Nanobody variants against a Bacillota N-acetyltransferase

The target was an N-acetyltransferase from Bacillota, possibly a single domain of it: MLEELGEEKTKKILLTFSCPYNEDVEYFLHHKAIEFSKQQLSNTFLVVCSHKGLTAFIGYFTIADKVISLTGKHNFSNRLRSRISKFATYHSELKAYLVSAPLIGQLGKNYSNNFNTLISGDELLQIACDKIREAQRILGGKIVYLECEDTIHLKNFYERNGFYEFGKRLIEDDELNKGKYLIKMIKYLI

The starting nanobody, numbered sequentially like the target, was: QVQLQESGGGLVQAGGSLRLSCAASGTLDSSHAIGWYRQAPGKERELVAGIDWLDTTKYADSVKSRFTISRDNAKNTVYLQMNSLKPEDTAVYYCAANLLYDSRPDYWGQGTQVTVSS

The predicted pose of the binder on its target:
């Protein structure tokens, strides 16, 4: 993205993004995405399609490499637990299993020009997971995770896409979400 | 301030060629979709060719294979190479830009006349 388009052009394209349903997703793309990419903190992927013969910017997602901790208090099936445990290392000081896994840090459709009608949230999430599977063919691993607001519709959305809740995190220093919880969710990629 | 300036129009015989230029200034650059539109007397303005922020091109069926749109980013200029011109190509040709698409352009040039004689 940044290397292909240059920083100035990239900034202009990112500023066209609109997501009225999630201020954090819009804010990140407008203000943080380029700097995070330059510092290698996360990578931003623009999703495009052909629309009326020209290229439409329809959504985006980010991927970062993280370490997650797992305890024995999960609602995982025995099969899923067994699959995840293959990639985990126990750390006695933390009394937890640690797993290196990609984070989908941001996921959003572009509502500018009604482009949100060109892709479903399910399709966008699948594209993000497919990109992670592509990377894991080189790096190894089978697990992805994300964090979402504690709402029933978001939890249902991720659950129907094969994600399972494994924890919560209190937002302390987030400018927009201080004092709220994020639900941590994990998926084993087939 | 955004400006689009067309040049290269004129009178040409059928079968001939012309190259139109659209020089962009101000905040316009290759991050914008730029298109050539034309309007013949008594007709609606129509898209002839467009080029977007990924350099994807689009052409009206009536000009496909005869016209070629291209961009020179160093000069911030979009070209329309018009070959095998026909009398029905006679029109005022406008350069126009928007940030994203073939929806209604935000910015227009003043137009340049192309007249194709038989």
């Amino acid at each position: 993205m940044l290397e292909e388009l240059g920083e100035e052009k990239t900034k202009k394209i990112l500023l066209t993004f609109s997501c009225p349903y999630n201020e954090d997703v819009e804010y990140f793309l407008h203000h943080k995405a380029i700097e995070f990419s330059k510092q290698q903190l996360s990578n931003t992927f623009l999703v495009v399609c052909s629309h009326k013969g020209l290229t439409a910017f329809i959504g985006y997602f980010t991927i970062a490499d993280k370490v997650i901790s797992l305890t024995g208090k999960h609602n995982f099936s025995n099969r899923l637990r067994s699959r995840i445990s293959k990639f985990a290392t126990y750390h006695s000081e933390l009394k937890a299993y640690l797993v290196s896994a990609p984070l989908i840090g941001q996921l959003g459709k572009n509502y500018s020009n009604n482009f949100n009608t060109l892709i479903s949230g399910d399709e966008l999430l699948q594209i993000a997971c497919d990109k992670i599977r592509e990377a894991q063919r080189i790096l190894g691993g089978k697990i992805v995770y994300l964090e979402c607001e504690d709402t029933i519709h978001l939890k249902n959305f991720y659950e129907r896409n094969g994600f399972y809740e494994f924890g919560k995190r209190l937002i302390e220093d987030d400018e927009l979400n201080k004092g709220k919880y994020l639900i941590k969710m994990i998926k084993y990629l087939i | 301030q955004v400006q689009l300036q067309e040049s290269g129009g004129g009178l040409v015989q059928a079968g001939g060629s012309l190259r139109l230029s659209c020089a962009a200034s101000g905040t316009l650059d290759s991050s914008h979709a730029i298109g050539w539109y034309r309007q013949a007397p008594g007709k609606e303005r129509e898209l002839v060719a467009g080029i977007d922020w990924l350099d994807t091109t689009k052409y009206a069926d009536s000009v496909k294979s005869r016209f070629t749109i291209s961009r020179d980013n160093a000069k911030n200029t979009v070209y329309l190479q018009m070959n095998s011109l026909k009398p029905e190509d006679t029109a005022v040709y406008y350069c126009a830009a928007n940030l994203l698409y073939d929806s209604r352009p935000d910015y227009w040039g003043q137009g340049t006349q192309v007249t194709v004689s038989s």

All structures and effects here came from comparing computed models, and none was measured.

Once Y101->H and R104->N were made in CDR3, the binder was predicted to hold the target more tightly. Y101 had rested against target A56, N113 and F115. The smaller histidine kept A56 and settled along the target strand at L54 and T55, so a compact ring may have suited that surface better. Position 104 had no steady contact as either arginine or asparagine. The edits were not separated, and both were carried into the running best.

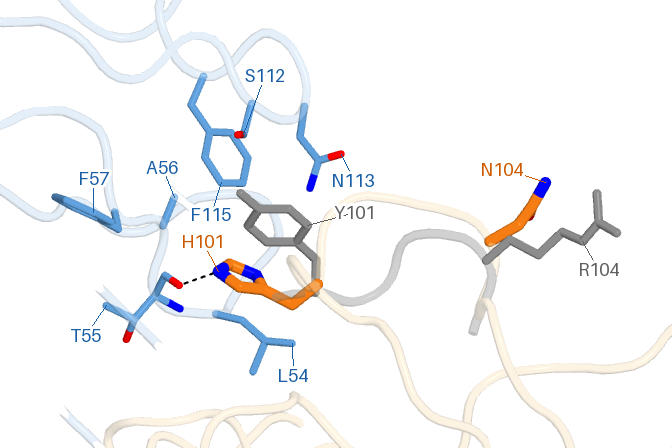
Y101->H and R104->N are shown with target L54, T55, A56, N113 and F115, with old side chains in gray, new ones in orange and target residues in blue. Throughout, dashed lines are the polar contacts of just the one model drawn; the text goes by what most predictions agree on, which may be fewer bonds.

With D29->E in CDR1, the binder appeared in the model to bind less tightly. D29 had lain against K12 on a target helix and formed a salt bridge with it. Glutamate carried the same charge but only grazed target K9 and K12, suggesting that one extra methylene put the carboxylate out of register. Binder H101 picked up target F115, which did not make up the loss, and D29 stayed.

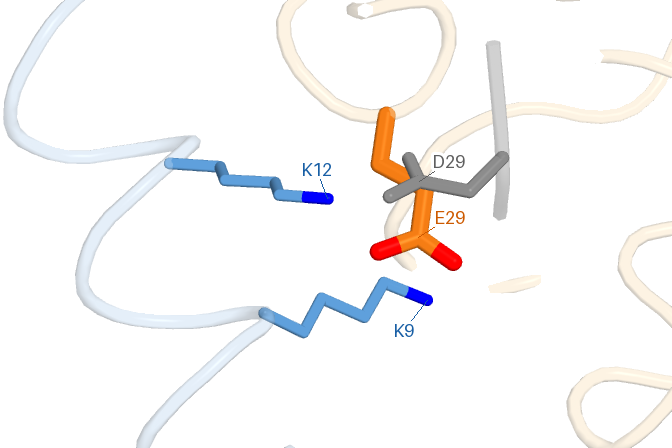
D29->E is shown with target K9 and K12.

Following L54->Y in the binder's CDR2, predicted binding was reduced. The leucine had packed against target T55. Tyrosine kept that contact and reached target L5 as well, but binder K58 lost its packing against the target loop at K52 and G53. The larger ring may have bought its extra reach by unsettling the rest of CDR2, and the leucine was retained.

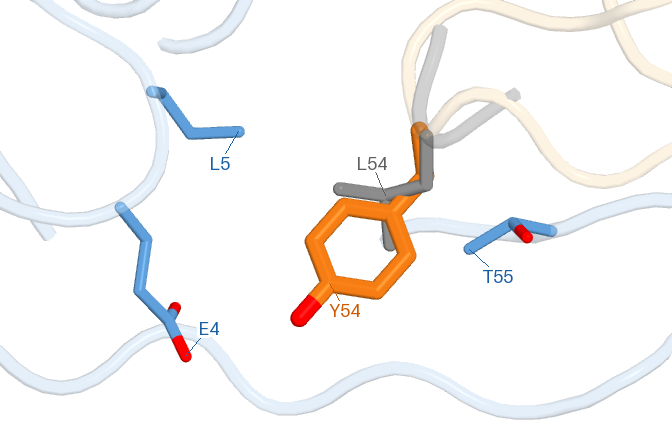
Binder L54->Y is shown with target E4, L5 and T55.

The pair S30->Q and L100->S was predicted to be strongly affinity-reducing, and the binder could no longer be placed reliably. In CDR1, S30 had only brushed target K9, whereas L100 in CDR3 had packed against target T16, S112 and N113. Trading that leucine for a small polar residue seemed the likelier cause, although the glutamine could not be cleared. Neither edit was kept.

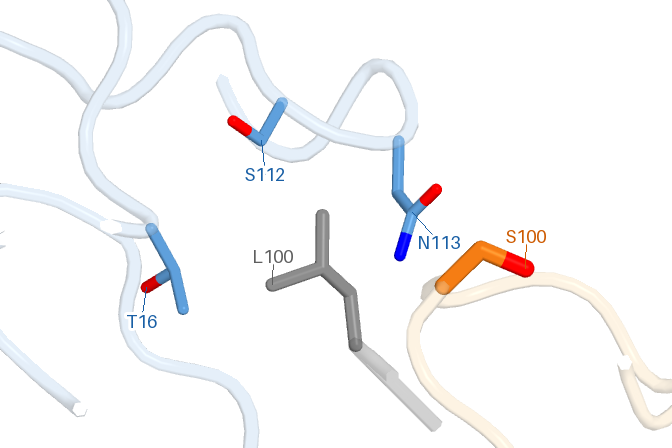
L100->S is shown with target T16, S112 and N113, with the variant laid onto the earlier design's pose.

Once S31->I and W53->I were introduced, the binder was expected to sit more loosely on the target. W53 in CDR2 had spanned helix and strand, packing on target I13, V48 and T55 and hydrogen bonding to the T55 backbone, while its own backbone bonded to target K9. Isoleucine, with neither the broad ring nor its NH, reached only I13 and T16. S31 had rested on target K12, and I31 merely skimmed T16.

The whole binder also shifted, losing the packing and salt bridge of D29 with target K12 and the hydrogen bond from D52 to the target T55 side chain. The tryptophan may have been holding the orientation, though either edit could have contributed. The running best was unchanged.

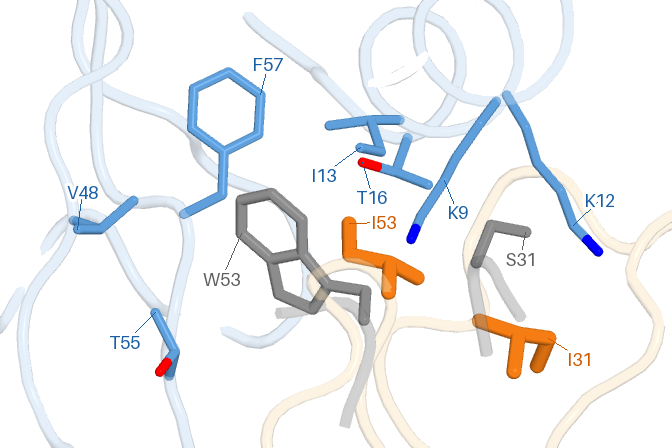
W53->I and S31->I are shown with target K9, K12, I13, T16, V48, T55 and F57.

With S31->A, D52->N and T56->W, the modelled binder appeared to bind far less tightly, and no dependable pose emerged. Binder D52 had packed against target L54 and T55 and hydrogen bonded to both the backbone and side chain of T55. Binder T56 had also bonded to that threonine, and S31 had lain against target K12. Asparagine would swap an acceptor oxygen for a donor, and tryptophan would add considerable bulk next to the strand. The blame could not be divided, and all three edits were dropped.

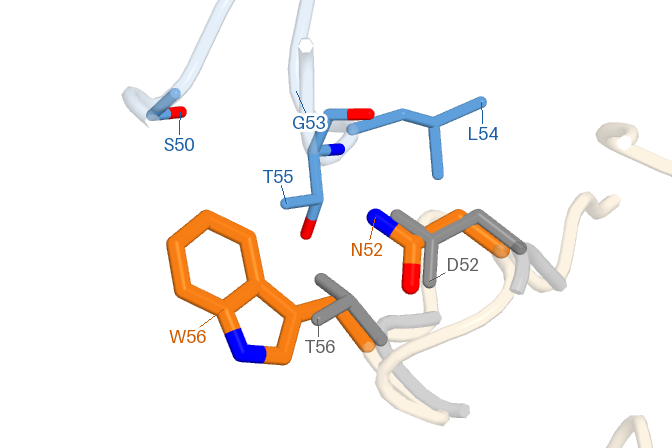
T56->W and D52->N are shown with target S50, G53, L54 and T55, with the variant laid onto the earlier design's pose.

Following W53->R and K58->L, predicted binding was sharply reduced, with no convincing placement of the binder. Arginine would bring a positive charge to the spot where the tryptophan had covered nonpolar target I13 and V48, close to K9. Binder K58 had packed along target K52, G53 and L54 and hydrogen bonded to the K52 backbone, which a leucine side chain could not do. Either change might have been costly, and neither went forward.

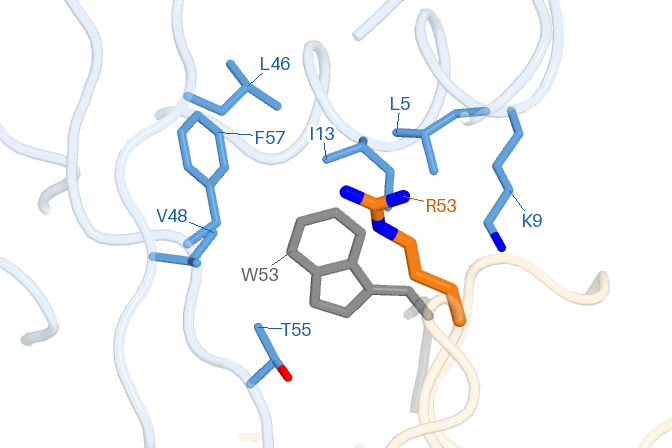
W53->R is shown with target L5, K9, I13, L46, V48, T55 and F57, with the variant laid onto the earlier design's pose.

The combination of D52->S, L54->Y and L100->V was predicted to weaken affinity greatly, and it left the pose uncertain. Serine shortened the side chain that hydrogen bonded to target T55, and valine shortened the one that reached target T16, S112 and N113. The tyrosine had already been unfavorable by itself, but less severely, which suggested that the other edits added to the damage. The variant was set aside.

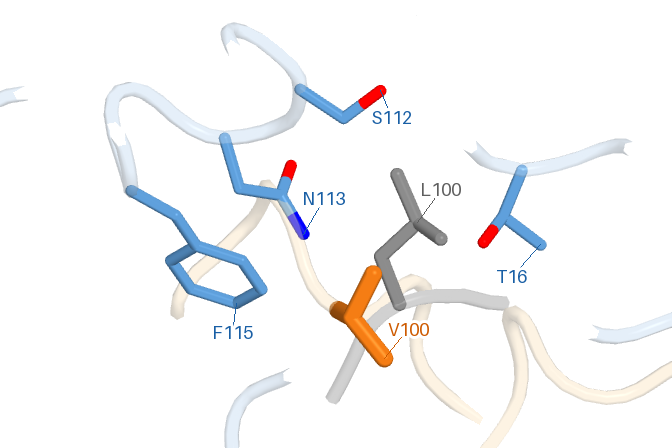
L100->V is shown with target T16, S112, N113 and F115, with the variant laid onto the earlier design's pose.

Once D52->L was made alone, the binder was predicted to bind far more loosely and had no trustworthy pose. Leucine resembles aspartate in shape but cannot accept hydrogen bonds from the backbone or hydroxyl of target T55. Filling the space was apparently not enough at this strand edge, so D52 remained.

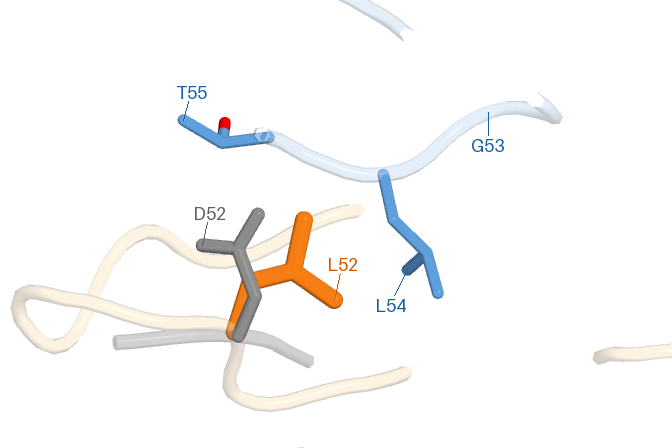
D52->L is shown with target G53, L54 and T55.

With D52->E, the binder appeared far weaker in the prediction, and its position could not be settled. The carboxylate was preserved but sat one carbon farther out. Taken with the leucine result, this suggested that target T55 needed hydrogen-bond acceptors at just the distance aspartate provided. The edit was discarded.

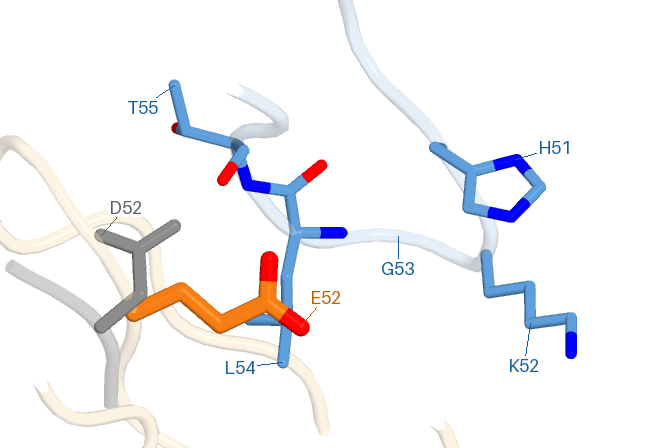
D52->E is shown with target H51, K52, G53, L54 and T55, with the variant laid onto the earlier design's pose.

Following L54->R in the binder, computed binding was greatly reduced, and no reliable complex was found. The leucine's packing on target T55 seemed too modest to explain so large an effect. Since tyrosine had also been unfavorable, the position may have preferred a compact nonpolar side chain to a larger, more polar one. The running best kept its leucine.

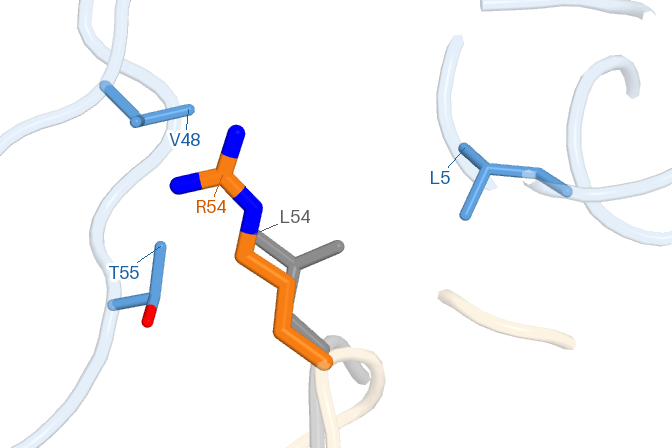
Binder L54->R is shown with target L5, V48 and T55, with the variant laid onto the earlier design's pose.

D102->L in CDR3 was predicted to be affinity-enhancing. The aspartate had looked well engaged, with a hydrogen bond to target H51, a salt bridge to K52 and packing on F115. Leucine gave these up and packed against target L54. Elsewhere, binder L100 gained target I13 and F57, and the backbone of binder T27 bonded to target K12. Exposed polar contacts often barely repay the cost of displacing water, and nonpolar packing with a better seated CDR3 was probably worth more. This variant became the running best.

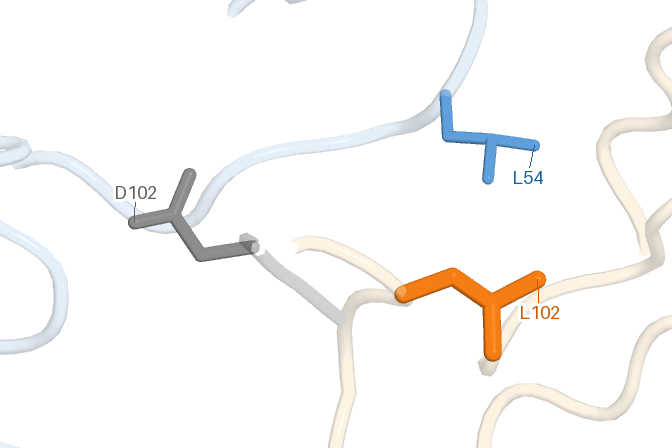
D102->L is shown with target L54, with the old binder laid onto the new pose.

Once T56->V, K58->N and L99->I were added, the binder was expected to grip the target more tightly. Binder V56 lost the threonine's hydrogen bond to target T55 and only lightly touched G53, L54 and T55. N58 kept the bond to the target K52 backbone and the packing on G53 and L54, while I99 rested on target T16 as leucine had. At target K12, the T27 hydrogen bond and the D29 packing disappeared.

The contacts did not explain the gain. Removing a positive charge beside target K52 might have helped, but no variant isolated that change. All three edits entered the running best.

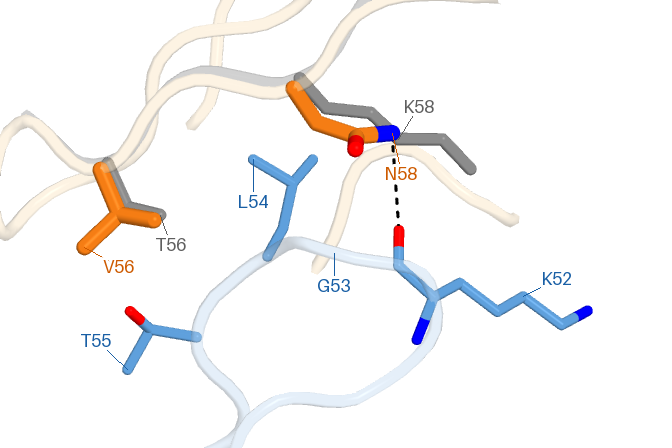
K58->N and T56->V are shown with target K52, G53, L54 and T55.

With V56->D and H101->E, the binder appeared in the model to bind much less tightly and lacked a credible pose. In the running best, H101 had been hydrogen bonding to the backbone of target H51 and packing on H51, L54 and F115. Glutamate would remove both the ring and its hydrogen-bond donor, while aspartate would put a charge where V56 had skirted the target strand. Either acid could have been poorly accommodated, and both were rejected.

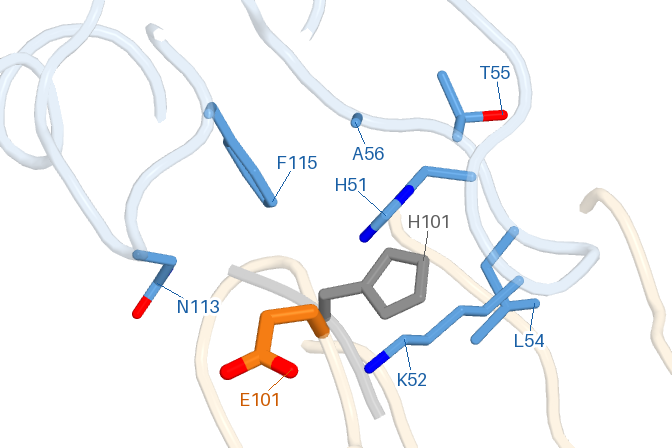
H101->E is shown with target H51, K52, L54, T55, A56, N113 and F115.

Following S103->V in CDR3, predicted binding was essentially unaltered. The serine had only grazed target K52 and N113, and valine packed against F115. That nonpolar contact brought no evident benefit, perhaps because it lay at the rim of the interface, and S103 stayed.

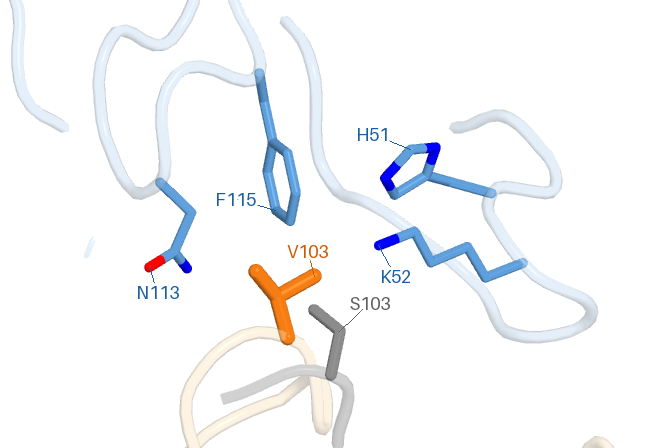
S103->V is shown with target H51, K52, N113 and F115.

Together, V56->M, N58->S and L102->V were predicted to be affinity-reducing. Binder M56 remained in only slight contact with target L54 and T55, and S58 preserved the asparagine's packing and its bond to the target K52 backbone. The clearest change was at 102, where the shorter valine scarcely reached target L54. That loss may have outweighed a new contact between binder L100 and target F115, though the edits were not tested apart. None was retained.

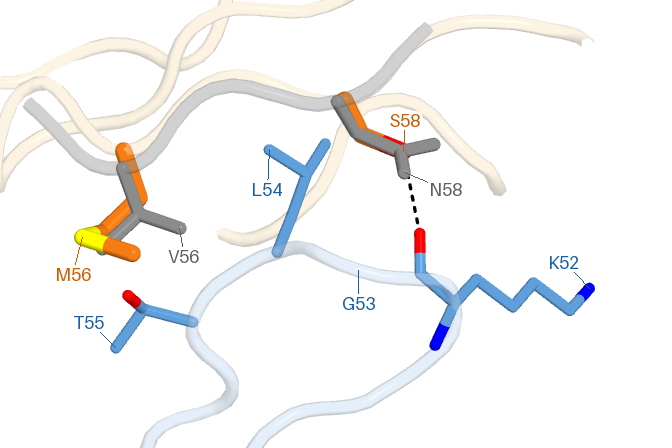
N58->S and V56->M are shown with target K52, G53, L54 and T55.

Once D52->S was made by itself, the binder was predicted to bind far more loosely. Serine still packed on target L54 and T55 and hydrogen bonded to the T55 side chain, but the bond to the T55 backbone was gone. As with leucine and glutamate, the result pointed to a need for a short carboxylate able to engage backbone and hydroxyl together. D52 was kept.

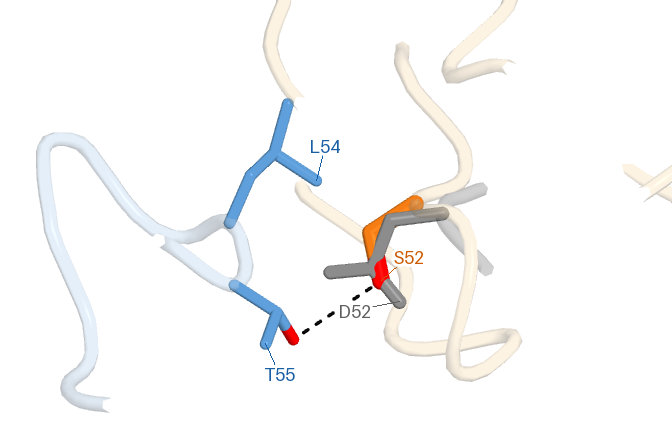
D52->S is shown with target L54 and T55.

With L102->Q, the modelled binder appeared to bind much less tightly. Glutamine made only glancing contact with target L54 and N113, in place of leucine's packing on L54. Binder N58 and H101 also lost their hydrogen bonds to the target backbone at K52 and H51 respectively, and I99 came away from target T16. Leucine had now outperformed both aspartate and glutamine, suggesting that its nonpolar contact helped seat the surrounding loops. The edit was not kept.

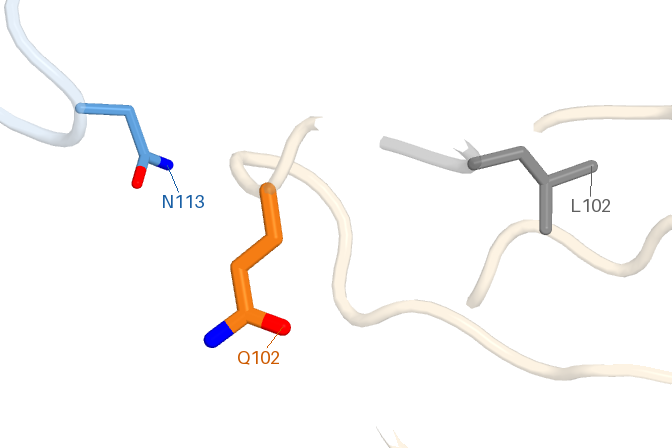
L102->Q is shown with target N113, with the old binder laid onto the new pose.

The best design overall carried T56->V, K58->N, L99->I, Y101->H, D102->L and R104->N. It was predicted to bind far better than the start, with moderate confidence in the modelled interface.

Its sequence was: QVQLQESGGGLVQAGGSLRLSCAASGTLDSSHAIGWYRQAPGKERELVAGIDWLDVTNYADSVKSRFTISRDNAKNTVYLQMNSLKPEDTAVYYCAANILHLSNPDYWGQGTQVTVSS

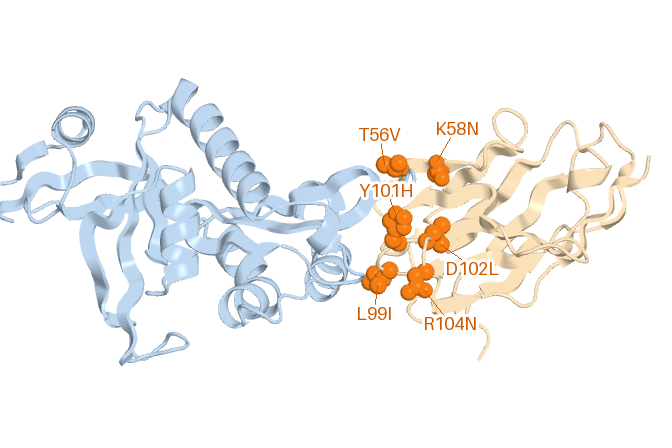
The whole final complex is shown with the target in pale blue, the binder in pale orange and the side chains that differ from the start as orange spheres.

For this target, the predictions favored a binder anchored on the strand at target L54 and T55. Binder position 52 needed aspartate to hydrogen bond with T55, and longer, shorter and nonpolar replacements all fared much worse. Next to it, the models favored tryptophan at 53 across target I13, V48 and T55, although it was only ever replaced alongside other edits, and leucine at binder 54. A short acid at 29 suited the salt bridge to target K12, and a polar side chain at 58 reached the target K52 backbone.

In CDR3, the predictions favored leucine at 102 against target L54. With less direct evidence, they also favored histidine at 101 against target H51, L54 and F115, and aliphatic residues at 99 and 100 against target T16. The changes to avoid were lengthening the acid at 29, replacing D52, putting larger polar residues at binder 54 or polar ones at 102, and probably shrinking 53 or 100.